A nanobody against a bacterial TRAM domain-containing protein

Let's begin with a tryptophan. It sits next to a proline on a loop of our target, a bacterial TRAM domain-containing protein, and offers a broad aromatic surface for a binder to rest against. Our binder is a nanobody, a single antibody domain.

Here is the target: MLRAVPHSARHDLILTLKSTGLRESIRLVGQRIDAFAHLRKLMGQPIHTLTQGKENTVLGFDGPTVLVATAKAPWGEPVEVADVQAALDRLSAGEEVEVTVESLGHRSAFVGAMLAQVPGAVVSKTRPRKVRIA

And here is the starting nanobody: QVQLVESGGGLVQAGGSLRLSCAASGLTISSAFLGWFRQAPGKEREFVAAINANGRTTYADSVKGRFTISRDNSKNTQYLQMNSLKPEDTAVYYCAAIKVLRGYGGEIGRYWGQGTQVTVSS

In silico complex, binder last:
């Protein structure tokens, strides 16, 4: 597998491949957007959903979930950070991501709003809403 | 160790008023998200009122216009003023706090009081 690589460089390359899991992550143009960091930056800021303009606010984290306040649940409802990360990875890979339950799960309105906060993101005028990096 | 202790519950006639207090220790409430919930026998705990660190308040539809949440940061205490009480307000009332834990990536702590009984007679 790594026969052309010096012994010392093999260790570094193997650790990189194992820790990230993917040369594809390295090849996918520009920075991977870390979902925890992205969500942490937005904590306490009222963010509006793309279709209905409903206010969502990131309250903080409880392990692998982010707690999201809405008008119906001002104390917060949990969203898996992994779901946000998966959507961010698709966006970073150049996909035009649909904001639908089929594409993003039943918290799609929140997840779509988080995608739209990525610098350079543009949102389609058509329905269903879609987000891409311009 | 965080403790939230409710007080001010009791028996009151319909149309009357009560003020619930929730004193916090081991937690500074000034940056916390604060709230009140209630649970009637045989029912699920339900949201009543919340106040965020910026002072923005939210109420369940069933209590809007009758209940007011507030806090006094100097006493580390939140309050629920309950006016125009109805028999359907009868429940155990719980105060709650959600606080972002300092120095750890936005992790939250969630804390509940032991509850105080409110009984509204017709």
């Amino acid at each position: 597998m790594l026969r052309a690589v010096p012994h010392s460089a093999r260790h570094d390359l193997i650790l990189t491949l194992k820790s990230t899991g993917l040369r594809e992550s390295i090849r996918l143009v520009g920075q991977r957007i870390d979902a925890f960091a992205h969500l942490r930056k937005l904590m306490g800021q009222p963010i509006h959903t793309l279709t209905q303009g409903k206010e969502n606010t990131v309250l903080g984290f409880d392990g692998p979930t982010v707690l999201v306040a809405t008008a119906k649940a001002p104390w917060g409802e949990p969203v898996e950070v992994a779901d946000v990360q998966a959507a961010l990875d698709r966006l970073s890979a150049g996909e035009e991501v649909e904001v639908t339950v089929e594409s993003l799960g039943h918290r799609s309105a929140f997840v779509g709003a988080m995608l739209a906060q990525v610098p350079g993101a543009v949102v389609s005028k058509t329905r269903p809403r879609k987000v891409r990096i311009a | 160790q965080v403790q939230l202790v409710e007080s001010g519950g009791g028996l009151v006639q319909a149309g009357g008023s009560l003020r619930l207090s929730c004193a916090a220790s081991g937690l500074t409430i000034s940056s916390a998200f604060l709230g009140w919930f209630r649970q009637a026998p045989g029912k699920e705990r339900e949201f009543v009122a919340a106040i965020n660190a910026n002072g923005r308040t939210t109420y369940a539809d069933s209590v809007k216009g009758r209940f007011t949440i507030s806090r006094d940061n100097s006493k580390n205490t939140q309050y629920l003023q309950m006016n125009s009480l109805k028999p359907e307000d009868t429940a155990v009332y719980y105060c709650a706090a959600i606080k972002v834990l300092r120095g750890y990536g936005g992790e939250i702590g969630r804390y509940w009081g032991q509850g105080t009984q409110v009984t509204v007679s017709s």

Numbering runs sequentially along each chain, without an antibody scheme. The tryptophan is target W75, and together with P74 it meets nanobody F33, F37, F47, T58 and I98. Nearby, a target strand carries L59, G60, F61 and D62, and the nanobody's CDR3 loop hydrogen bonds to its backbone. Salt bridges join nanobody R56 to target E55, and nanobody R110 to target D62.

Every structure and outcome you will meet here is a computer prediction, and none has been measured. Each candidate is built on the best design so far, which we call the template, and is compared with it.

Candidate 1. The substitution is Y104R, in CDR3, where the tyrosine has no lasting contact with the target. The candidate outperforms the starting design in silico and becomes the template, so R104 is carried forward. The arginine finds no steady partner either, and the contacts do not explain the gain.

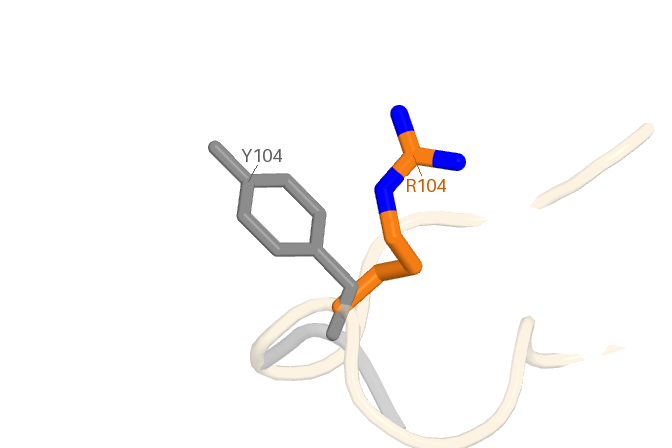
Y104R, with the old side chain in gray and the new in orange; target residues, blue in these close-ups, are too distant to appear here. The close-ups each come from a single predicted structure, whose polar contacts are dashed; a bond that most other predictions lack is treated as absent in the text.

Candidate 2. E107L replaces a CDR3 glutamate that lies against target F61 and hydrogen bonds to the backbone of G63, while sitting near the like charge of D62. In silico, it underperforms the template by a wide margin. The leucine only grazes those residues. Elsewhere, nanobody F47 gains contact with W75, while F33 loses target L59 and A96 loses W75. The hydrogen bond is probably worth more than any relief from charge repulsion.

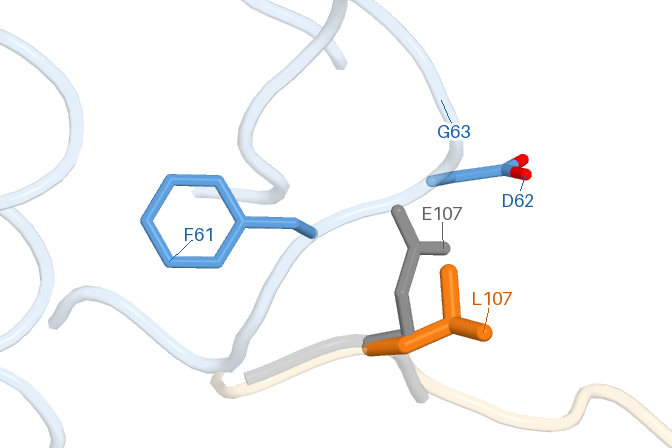
E107L beside target F61, D62 and G63.

Candidate 3. Now take V100D, at a CDR3 valine that rests on target M43. This candidate heavily underperforms in silico. The nanobody cannot be placed on the target with confidence, so we have no new contacts to read. A carboxylate is likely a poor partner for a greasy methionine, since it must shed water and gets little in return.

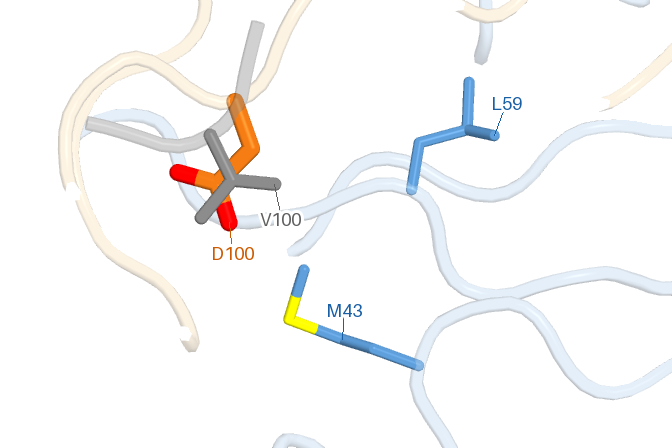
V100D with target M43 and L59.

Candidate 4. A96I enlarges an alanine at the base of CDR3 that touches target W75. It underperforms the template badly in silico, and no reliable complex emerges. A larger hydrophobic group can cover more of a ring, but this spot may have room for little more than a methyl.

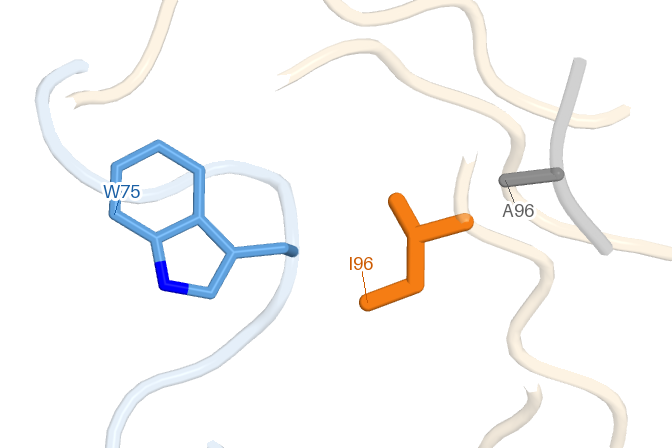
A96I next to target W75.

Candidate 5. With I108Y we come to a CDR3 isoleucine that lies over target G60 and L67 and pairs its backbone with that of F61. The tyrosine version greatly underperforms in silico. Its placement is uncertain, so we can only infer that a long ring with a polar tip fits this surface less well than a compact aliphatic group.

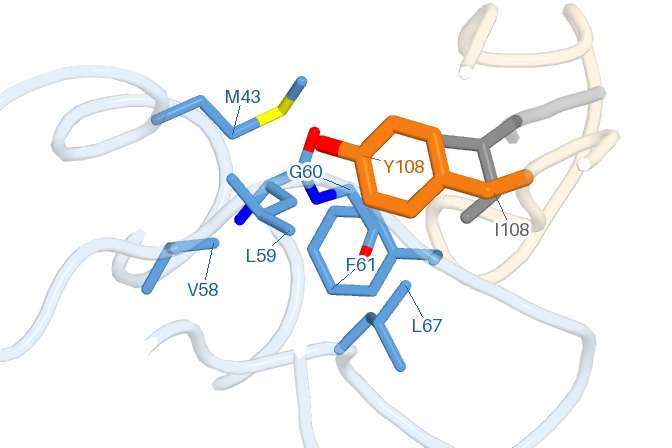
I108Y laid onto the template's pose, among target M43, V58, L59, G60, F61 and L67.

Candidate 6. E107I returns to the glutamate that touches target F61 and bonds to the G63 backbone. In silico it underperforms by a long way, with no dependable arrangement of the two chains. Like leucine, isoleucine has no side-chain hydrogen bond acceptor, which again points to the G63 link.

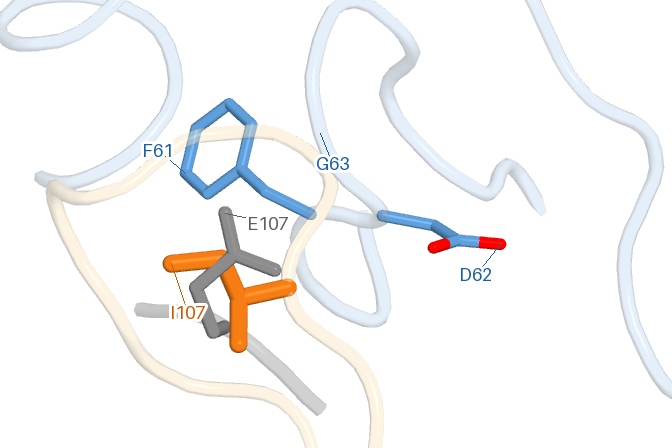
E107I superimposed on the template's pose, near target F61, D62 and G63.

Candidate 7. I108D puts a short, charged side chain where the isoleucine covers target G60 and L67. This one sharply underperforms the template in silico, and the prediction settles on no clear complex. Aspartate presumably gives up the nonpolar contact, and it may also be repelled by target D62.

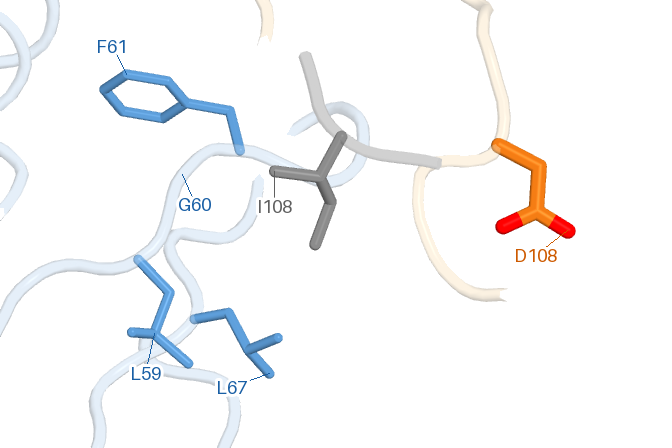
I108D placed in the template's pose, with target L59, G60, F61 and L67.

Candidate 8. Consider G106I, at a CDR3 glycine whose backbone hydrogen bonds to the backbone of target F61. The candidate underperforms severely in silico and has no trustworthy position on the target. Glycine takes little space and bends in ways other residues resist, so a branched side chain could crowd the site or strain the loop.

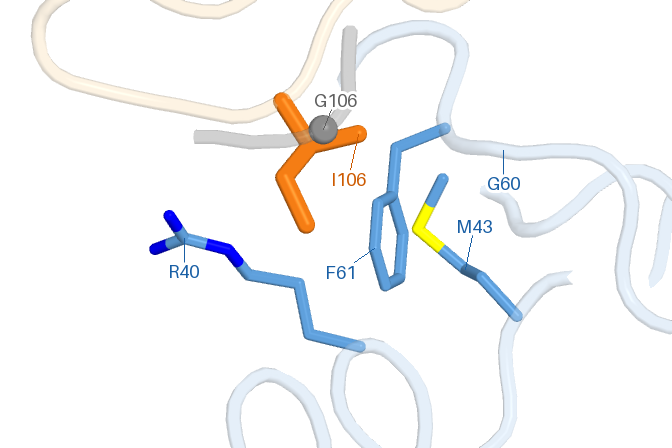
G106I overlaid on the template's pose, with target R40, M43, G60 and F61.

Candidate 9. Next door, G105W changes a glycine that only brushes target R40 and F61. In silico, the result strongly underperforms the template. No convincing complex is predicted. Light contact does not necessarily mean spare room, and the loop may need a small, flexible residue here too.

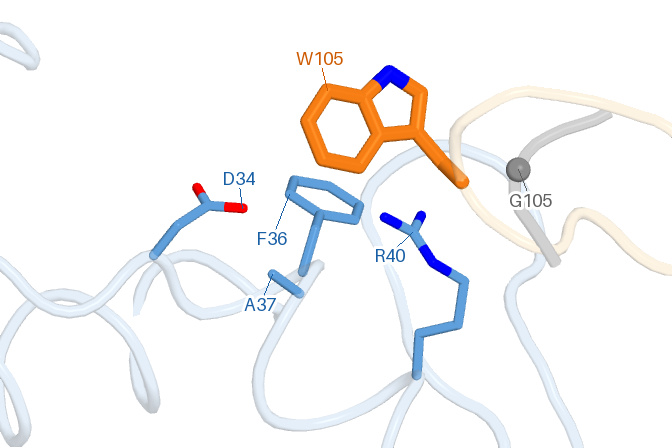
G105W with target D34, F36, A37 and R40.

Candidate 10. Over in CDR1, S31T adds a methyl group to a serine that makes no consistent contact with the target. It outperforms the template in silico, and T31 joins R104 in the new template. The threonine has no regular target partner either, so the contacts leave this gain unexplained.

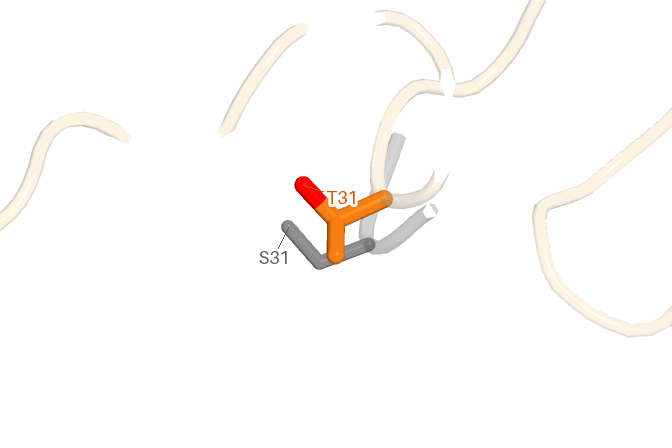
S31T, with no target residue near enough to be drawn.

Candidate 11. E107L comes up again, now with T31 present, and the glutamate still meets target F61 and the G63 backbone, close to D62. The candidate underperforms the updated template by a large margin in silico. This time the nanobody cannot be reliably positioned. The change in CDR1 evidently does not make up for losing the glutamate.

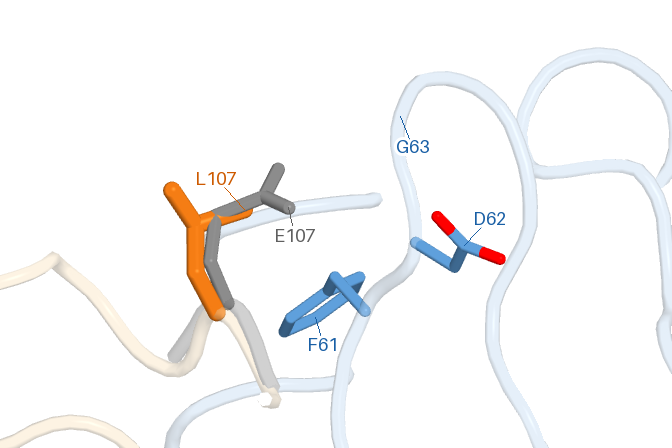
E107L in the T31 background, with target F61, D62 and G63.

Candidate 12. I108W brings the largest side chain to the isoleucine's place over target G60 and L67, beside the backbone bond to F61. It greatly underperforms in silico, leaving the geometry of the complex unresolved. Taken with tyrosine and aspartate, this suggests that the position needs both moderate size and nonpolar character.

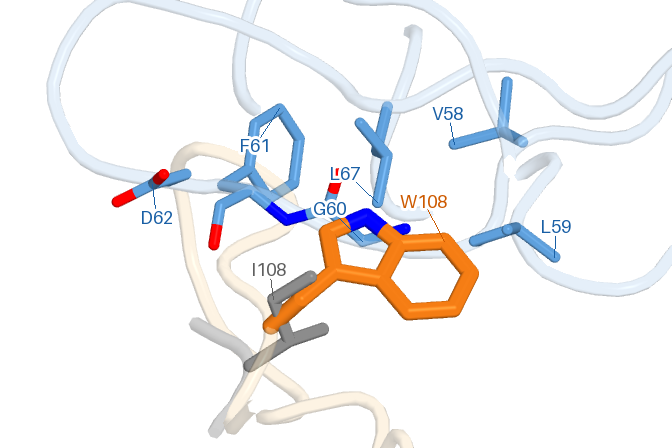
I108W mapped onto the template's pose, with target V58, L59, G60, F61, D62 and L67.

Candidate 13. F33L trims a CDR1 phenylalanine that contacts target L59, P74 and W75. In silico this candidate outperforms the template, so we carry L33 forward with T31 and R104. The leucine keeps L59 and W75 but no longer reaches P74. A smaller hydrophobic side chain may sit more comfortably against the tryptophan, although a lost contact does not by itself explain a gain.

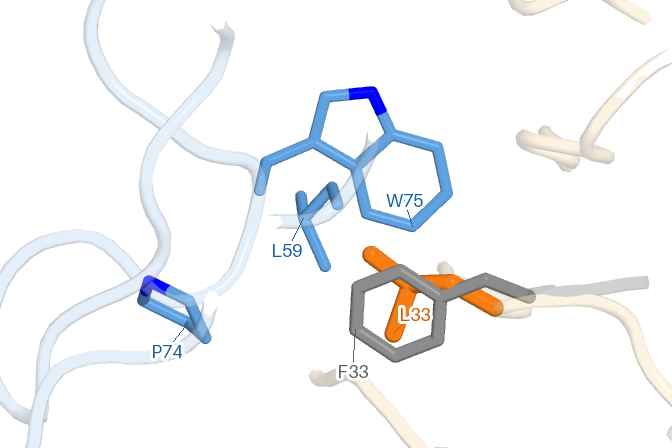
F33L with target L59, P74 and W75.

Candidate 14. I98K alters another neighbor of target W75, a CDR3 isoleucine that leans on it. The lysine version underperforms heavily in silico. It still touches W75 and even hydrogen bonds to its backbone, but the nanobody shifts. Nanobody L101 takes over from G106 in pairing with target F61, V100 moves from target M43 to G60, R102 meets M43, and G105 loses its bond to target R40. Accommodating the charge seems to cost CDR3 its original alignment along the strand.

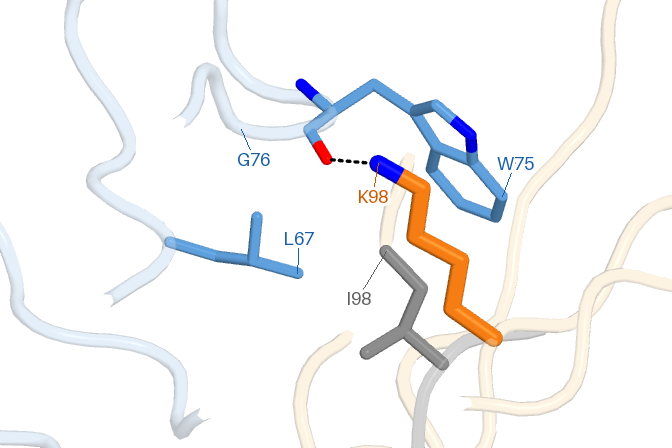
I98K with target L67, W75 and G76.

Candidate 15. G106L revisits the glycine that pairs with the backbone of target F61. It underperforms the template in silico, and the gap is large. Leucine keeps the backbone bond and adds contact with target R40 and M43, yet nanobody G105 loses its bond to R40 and E107 comes off F61. As with isoleucine, bulk at this position probably disturbs the surrounding loop.

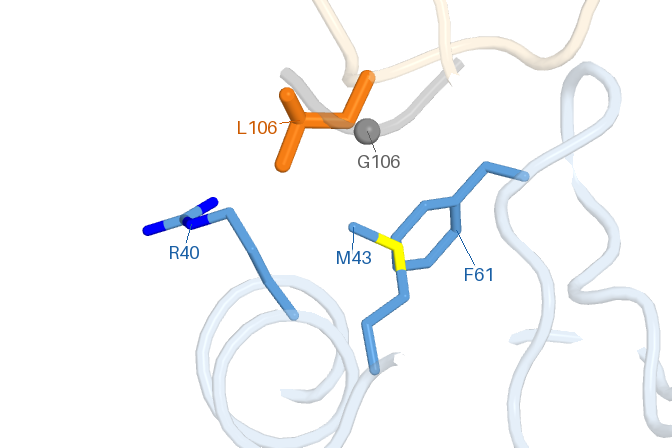
G106L among target R40, M43 and F61.

Candidate 16. Here E107L is made on the template containing L33, where the glutamate retains its contact with target F61 and its bond to G63. The candidate underperforms in silico, though by less than this substitution did before. Leucine now rests against F61 but makes no bond to G63, which suggests that nonpolar contact alone is not enough.

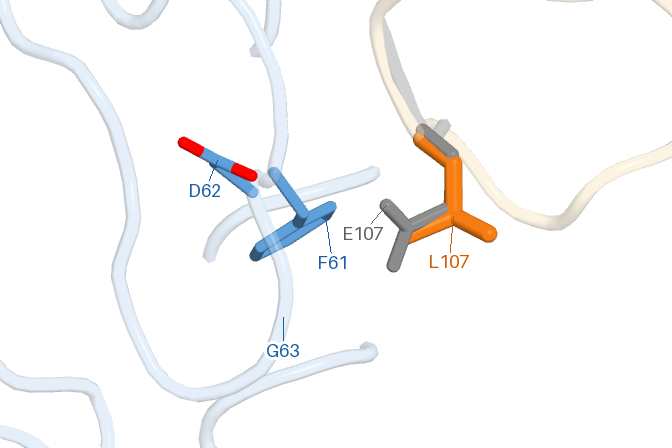
E107L in the L33 background, with target F61, D62 and G63.

Candidate 17. E107F puts an aromatic ring in place of that same glutamate, which lies on target F61, near D62 and bonded to G63. In silico, it underperforms the template. The ring touches both F61 and G63 but cannot replace the hydrogen bond, the likeliest shortcoming of all three hydrophobic residues tried here.

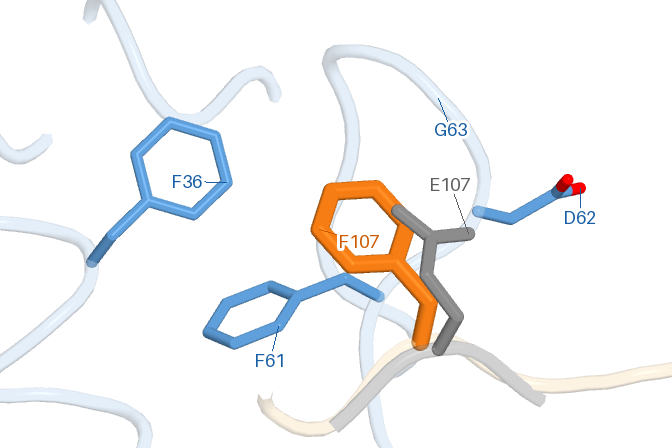
E107F with target F36, F61, D62 and G63.

The best design overall is therefore candidate 13, carrying S31T/F33L/Y104R. It far outperforms the starting nanobody in silico, and its interface is predicted with confidence.

Here is its sequence: QVQLVESGGGLVQAGGSLRLSCAASGLTISTALLGWFRQAPGKEREFVAAINANGRTTYADSVKGRFTISRDNSKNTQYLQMNSLKPEDTAVYYCAAIKVLRGRGGEIGRYWGQGTQVTVSS

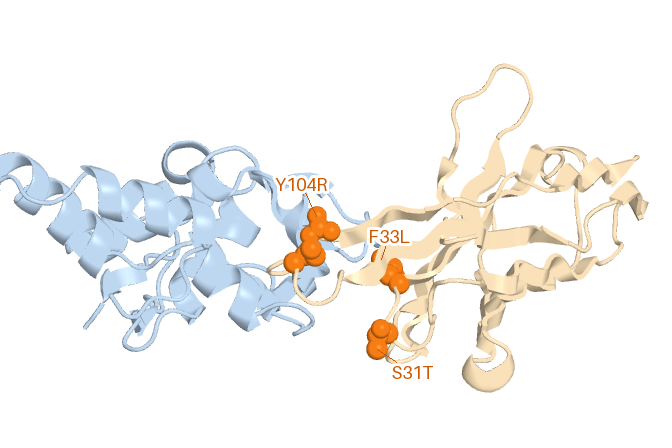
The whole final complex, with the target in pale blue, the nanobody in pale orange and the side chains of S31T/F33L/Y104R as orange spheres.

So what does this target want from a binder? Around target P74 and W75, the predictions favor a closely fitted, mostly hydrophobic surface, supplied by nanobody L33, F37, F47, A50, T58, A96 and I98. Leucine is preferred to phenylalanine at 33, alanine to isoleucine at 96, and isoleucine to lysine at 98. Nanobody V100 gives target M43 a nonpolar partner as well.

Along the target strand, they favor backbone pairing of nanobody G106 and I108 with F61. That goes with glycines at 105 and 106, a glutamate at 107 that reaches the backbone of target G63 despite nearby D62, and an isoleucine at 108 over target G60 and L67. The salt bridges from nanobody R56 and R110 persist, though no candidate tests them, and T31 and R104 are favored for reasons the contacts do not reveal.

The predictions argue against charge at nanobody positions 98, 100 and 108, extra bulk at 96, 105, 106 and 108, and trading the hydrogen bond at 107 for a hydrophobic side chain.